# Designing a binder for ribonuclease VapC

The target is ribonuclease VapC from Devosia.

Target sequence: MIGVDTNVLVRVFVDEAPEQTSAALHLLSGLSQDNPAFVGTIVLIELAWVLKRSYGFDDNAILAAVDSLLESANIEIEHADMVQAAVSTAHEHGSDLADSLIALSAVAAGASKVVTFDKNAAKRIAGMELLA

Starting binder sequence: MSSRRRRREDEVRRLFQMSMMKAMLEQLEELLEEHGDILDEELFEEVEELIEELEEAIENGDPSNYKELFKAFQKIMSEFEELLEEQQ

The two are predicted to dock like this:
Amino acid sequence: MIGVDTNVLVRVFVDEAPEQTSAALHLLSGLSQDNPAFVGTIVLIELAWVLKRSYGFDDNAILAAVDSLLESANIEIEHADMVQAAVSTAHEHGSDLADSLIALSAVAAGASKVVTFDKNAAKRIAGMELLA
Amino acid sequence: MSSRRRRREDEVRRLFQMSMMKAMLEQLEELLEEHGDILDEELFEEVEELIEELEEAIENGDPSNYKELFKAFQKIMSEFEELLEEQQ
């Protein structure tokens, strides 16, 4: 099992550097369910931020990218069940992946709620409350 | 090296790039639906043209033009963002 950094995943989804894209695809195609690439939750959050801020993708496009990673037998996602739940929650409420992961990871740790100054997150995400 | 490895590389590419083409299409369709009235004629035509190209690539299951489609997408999103700034 090998870990992959955010920039390797960016090259998979963004074909700006053909040699790096080819190298990333070659790496992933040589892996298997028995010897997968590991993708941590920190990497997923950074990927989401890069795709949105650097490449103009909206929240739904980012969720589609993460879904494709979850579908890949060659990729092991840290806390995959929680990530899948966060993707589903983000789709249902029109919220971003990071806020959904924050809420779900807090609940998994036994938190009763998450407080935020973000009015949209508090409105859209179950378990988040506005700190007025 | 082997044709099996190249076939696996193509499968991985299709999984990720087809997903992104569908996401780009959906994002552009929403852009037209919500903001089509503020687009100038040139940008409106560029969006419609890219939508048609994405629809064809998706229908054919063919990501071979992904690099060019993505480049066009970035150009459109950059121009659209400039228009939104001018509306404020």

All structures and binding outcomes here come from computation, not experiment.

## A23F, F70V and F73I

Binder A23 touches target A61, binder F70 meets target V14, Y55 and F57, and binder F73 also meets F57. Will this candidate bind worse?

Prediction: Yes, far worse. It has no reliable placement on the target. Crowding at 23 or lost aromatic contact could be responsible.

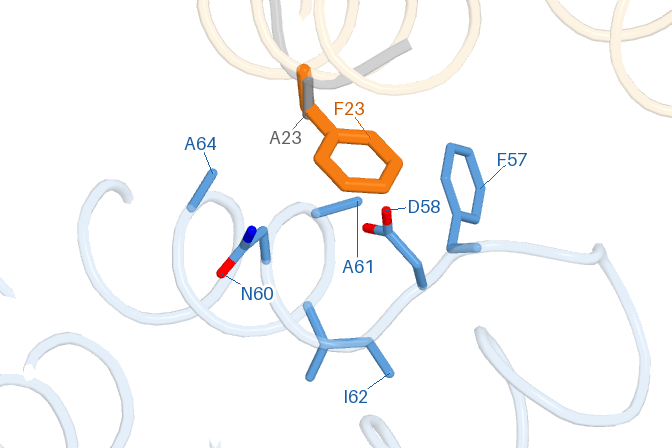
A23F overlaid on the earlier pose near target F57, D58 and A61, with the old side chain gray, the new orange and the target blue. Each close-up shows one of several predicted models, with close polar atoms joined by dashes; the discussion ignores those that don't recur across predictions.

## V12I, A23I and K67N

Binder V12, A23 and K67 contact target L28/S29, A61 and D15, respectively. How well does this candidate bind?

Prediction: Probably much less well. Its position is uncertain. Isoleucine adds bulk and asparagine removes a charge near D15, but their effects cannot be separated.

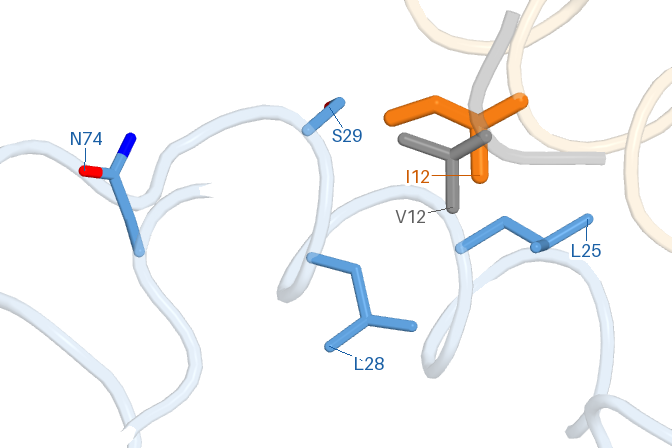
V12I near target L25, L28 and S29.

## K67R

Binder K67, in helix 3, rests against target D15. In a phrase, what is the effect on binding?

Prediction: Large improvement. Arginine keeps D15 and reaches target P18, while binder F16 gains target L28. Its broad, positive tip plausibly covers this acidic spot better. This candidate becomes the current lead.

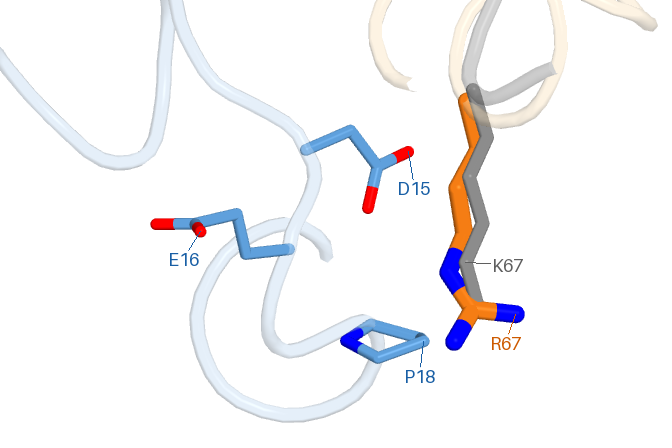
K67R beside target D15, E16 and P18.

## M1H, L15E and E26Q

Binder L15 lies against target S68 and S72, while binder M1 and E26 make no lasting contact. Does binding go down?

Prediction: Yes, sharply. No dependable complex emerges, so contacts cannot explain the decline.

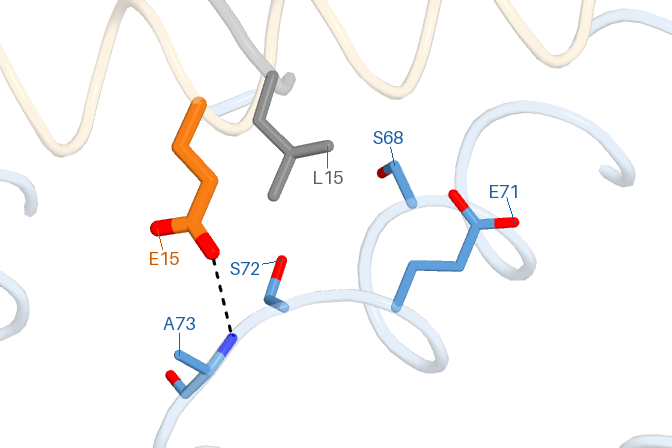
L15E near target S68, E71 and S72.

## V12Q, F70L and Q74Y

Binder V12 meets target L28 and S29, binder F70 meets target V14, Y55 and F57, and binder Q74 grazes target E16, S54 and Y55. Should we expect a boost?

Prediction: No, expect a steep decline. The binding arrangement is unresolved. Polar glutamine may suit L28 poorly, though the other changes could contribute.

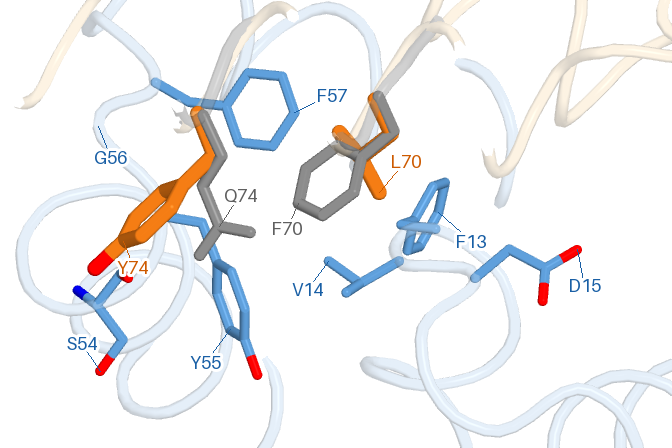
F70L and Q74Y overlaid on the earlier pose near target V14, Y55 and F57.

## E9N, Q27W and R67H

Binder E9 hydrogen-bonds to target H26, binder Q27 to the backbone of target G56 and D58, and binder R67 touches target D15 and P18. Does this candidate bind better?

Prediction: No, far worse. It cannot be placed reliably, perhaps because several polar contacts are disturbed together.

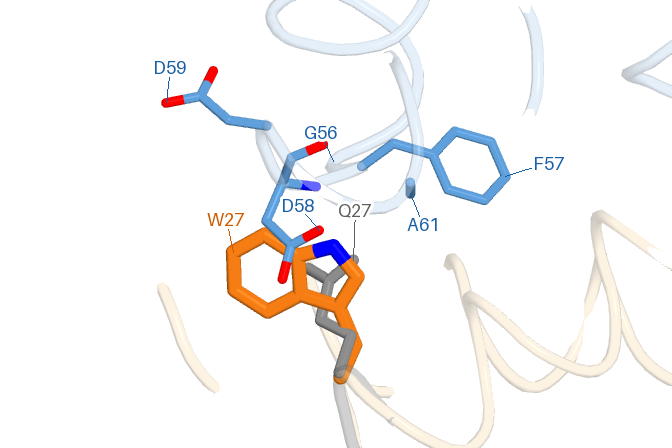
Q27W overlaid on the earlier pose near target G56, F57 and D58.

## R8K, A23G and F70Y

Binder R8 hydrogen-bonds to the target S29 backbone, binder A23 touches target A61, and binder F70 meets target V14, Y55 and F57. Will binding weaken?

Prediction: Yes, greatly. The placement is unclear. Glycine may loosen helix 1, or tyrosine's hydroxyl may fit poorly, but neither is tested alone.

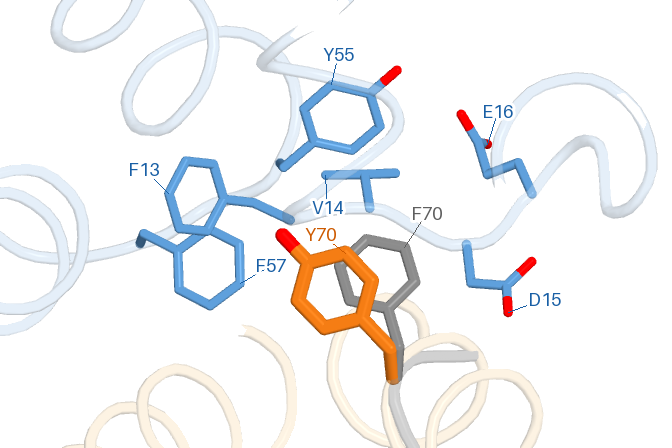
F70Y overlaid on the earlier pose near target V14, Y55 and F57.

## F70V

Binder F70 covers target V14, Y55 and F57. How well does the binder do with valine there?

Prediction: Probably about as well as before. Valine only brushes V14 and binder F16 loses target L28, but binder Q74 gains a hydrogen bond to the target S54 backbone, possibly compensating. The ring appears dispensable. The current lead keeps F70.

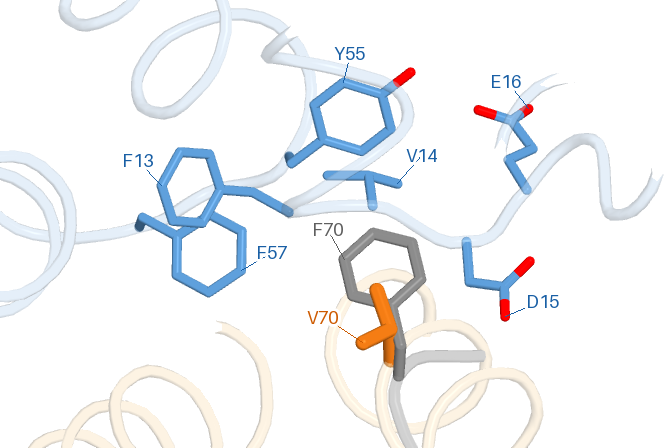
F70V near target V14, Y55 and F57.

## V12L, L15N and Q27N

Binder V12 touches target L28 and S29, binder L15 touches target S68 and S72, and binder Q27 bonds to the backbone of target G56 and D58. In a phrase, what happens to binding?

Prediction: Large decline. No trustworthy arrangement appears. Asparagine at 27 may be too short for those bonds, though all three changes remain suspects.

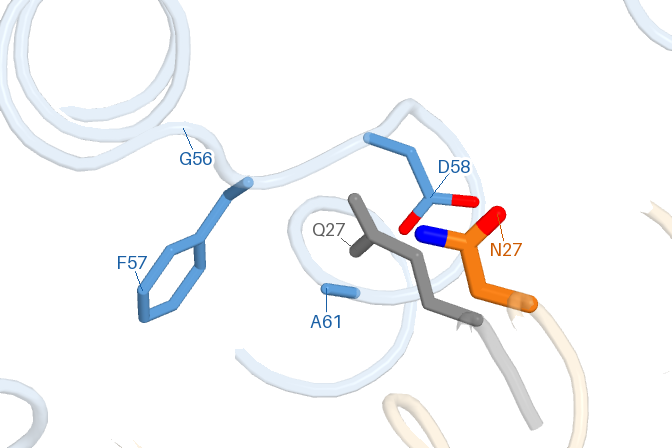
Q27N near target G56, F57 and D58.

## M1H, R5E and Q74K

Binder M1 has no stable contact, binder R5 leans on target H26, and binder Q74 skims target E16, S54 and Y55. Does binding go down?

Prediction: No, it goes up. Binder E5 hydrogen-bonds to H26, and binder K74 forms a salt bridge with E16 while resting on Y55. Binder F70 also reaches E16, and H1 stays free. The new polar pairings plausibly help, though neither is isolated. All three changes enter the current lead.

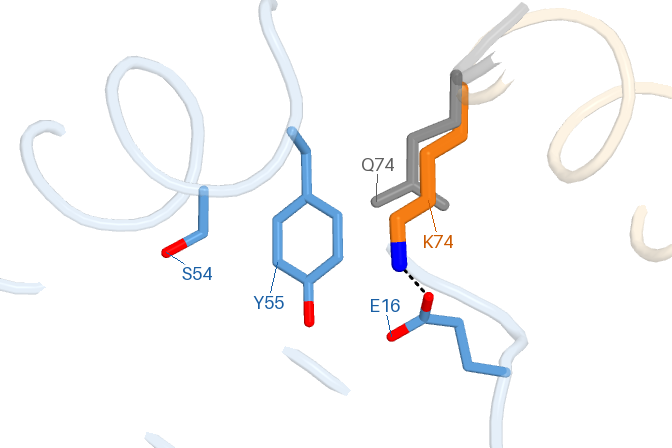
Q74K beside target E16, S54 and Y55.

## L83V

Binder L83, late in helix 3, makes no lasting target contact. Should we expect a boost?

Prediction: No, expect little difference. Valine also stays clear of the target, which may explain this, although binder R8 gains a hydrogen bond to the target S29 backbone. The change is not kept.

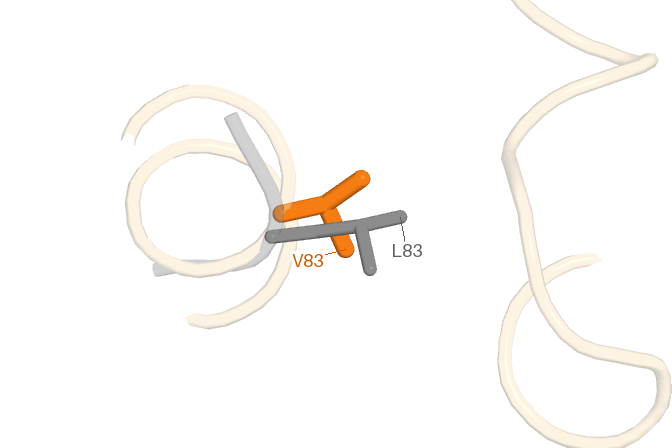
L83V, with no target residue close enough to draw.

## L15E

Binder L15, in helix 1, touches target S72. Does glutamate make binding better?

Prediction: No, it stays about the same. Glutamate hydrogen-bonds to S72, binder R13 gains a salt bridge with target D15, and binder E9 loses target S29. The serine seems to accept either kind of neighbor, so L15E alone is unlikely to explain the earlier decline with M1H and E26Q. The current lead keeps L15.

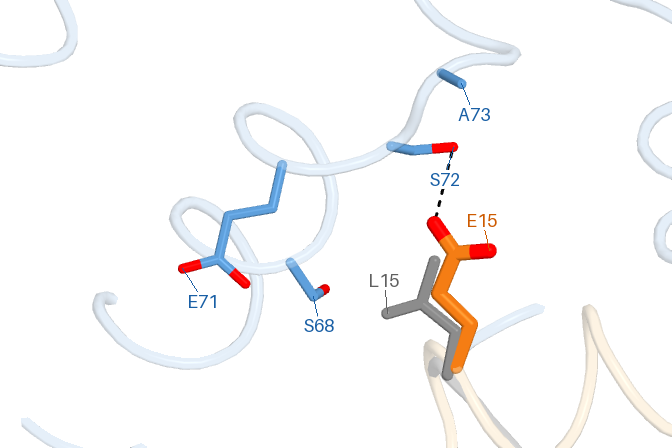
L15E near target S68, E71 and S72.

## R13K, E30Q and K74Q

Binder R13 touches target L25, binder E30 sits near the like-charged target D58, and binder K74 pairs with target E16 and touches Y55. Will this candidate bind worse?

Prediction: Yes, worse. Binder K13 keeps L25 and Q30 removes the like-charge pairing, but Q74 retains only Y55. Binder F70 loses E16, and binder M77 loses target G56. The missing salt bridge is a likely, though unisolated, cause.

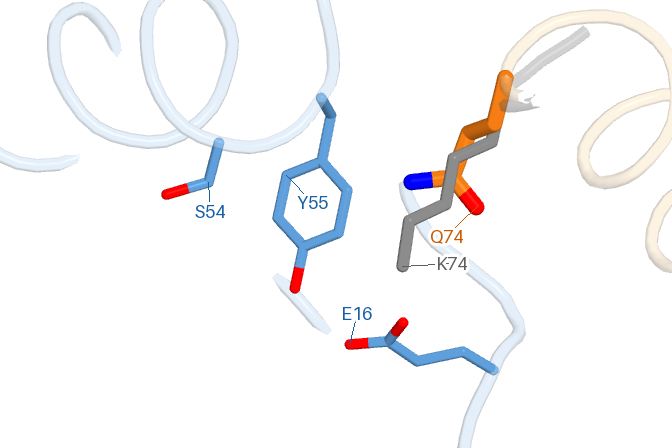
K74Q near target E16, S54 and Y55.

## H1Q, E5S and F70L

Binder H1 has no lasting contact, binder E5 hydrogen-bonds to target H26, and binder F70 meets target V14, E16, Y55 and F57. How well does this candidate bind?

Prediction: Probably about as well as before. Serine only grazes H26, leucine keeps V14 and F57, and binder R13 gains a salt bridge with target D15. Neither the E5 bond nor the ring seems essential. The current lead stands.

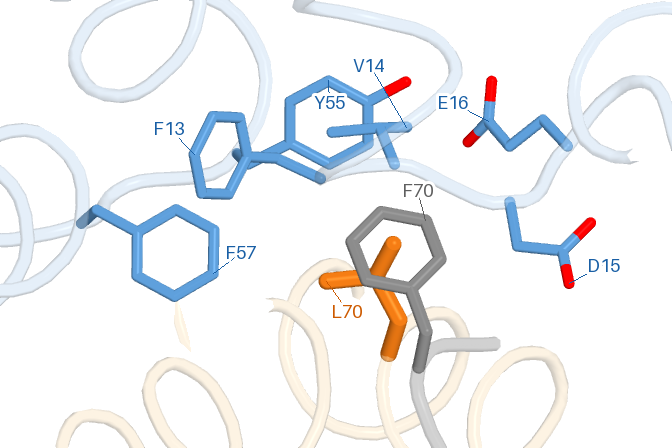
F70L near target V14, Y55 and F57.

## N60E

Binder N60, in helix 2, has no stable target contact. What is the effect on binding?

Prediction: Negligible. Glutamate makes no lasting contact either, so its charge probably lies too far away to matter. The change is not kept.

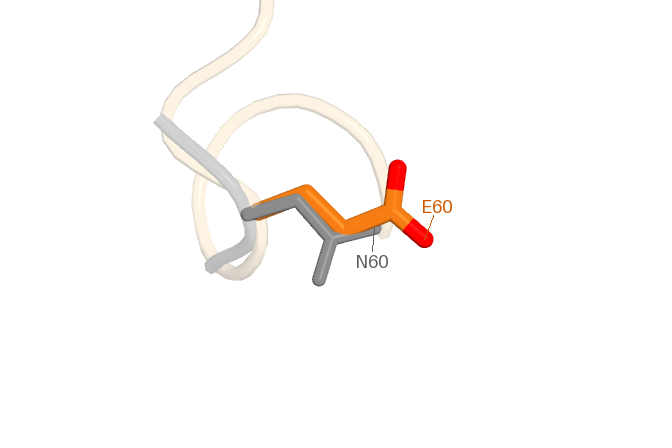
N60E, with no target residue close enough to draw.

## E5A, Y66L and R67M

Binder E5 bonds to target H26, binder Y66 bonds to the target F13 backbone and touches D15, and binder R67 meets target D15 and P18. Does binding go down?

Prediction: Yes, steeply. The candidate lacks a reliable placement. Since E5 seemed replaceable, losing the tyrosine hydroxyl or the positive charge near D15 is the likelier cause.

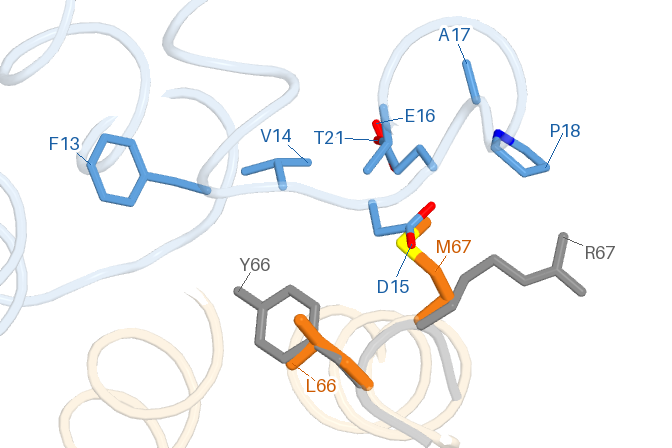
Y66L and R67M overlaid on the earlier pose near target F13, D15 and P18.

## F70A

Binder F70 lies against target V14, E16, Y55 and F57. Should we expect a boost from alanine?

Prediction: No, expect a decline. Alanine holds no lasting target contact. Valine and leucine were tolerated, so this position apparently needs some hydrophobic bulk.

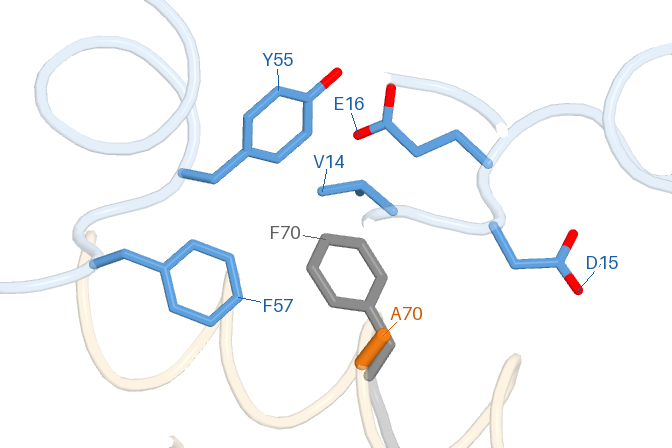
F70A near target V14, Y55 and F57.

## The final design

The best design carries M1H, R5E, K67R and Q74K. It has a confidently modelled interface and is predicted to bind far better than the start.

Final sequence: HSSRERRREDEVRRLFQMSMMKAMLEQLEELLEEHGDILDEELFEEVEELIEELEEAIENGDPSNYRELFKAFKKIMSEFEELLEEQQ

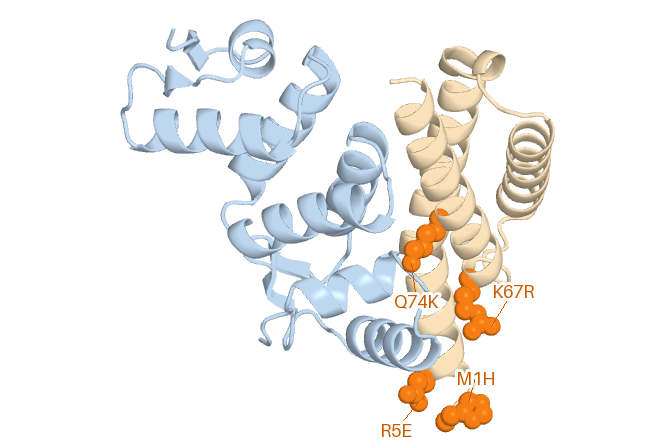
The final complex, with the target pale blue, the binder pale orange and changed side chains as orange spheres.

## What this target wants

The predictions favor a hydrophobic center bordered by polar contacts, presented by helices 1 and 3. Binder F16, M20, M24 and F73 cover the patch around target F13, F57 and L69, though none is varied alone. Binder position 70 needs a hydrophobic side chain larger than alanine, and phenylalanine, leucine and valine all serve.

Near the target's acidic D15 and E16, the predictions favor positive side chains: arginine at binder 67, the clearest single gain, and probably lysine at 74. Binder Y66 and Q27 supply hydrogen bonds to the target backbone, and binder E9 bonds to target H26. Binder positions 1, 5, 15, 60 and 83 appear more forgiving.

Avoid alanine at 70 and losing the positive charges at 67 and 74. Be cautious about replacing binder V12, A23, Q27 or Y66: every candidate that does so is predicted to bind far worse, although always with other changes present.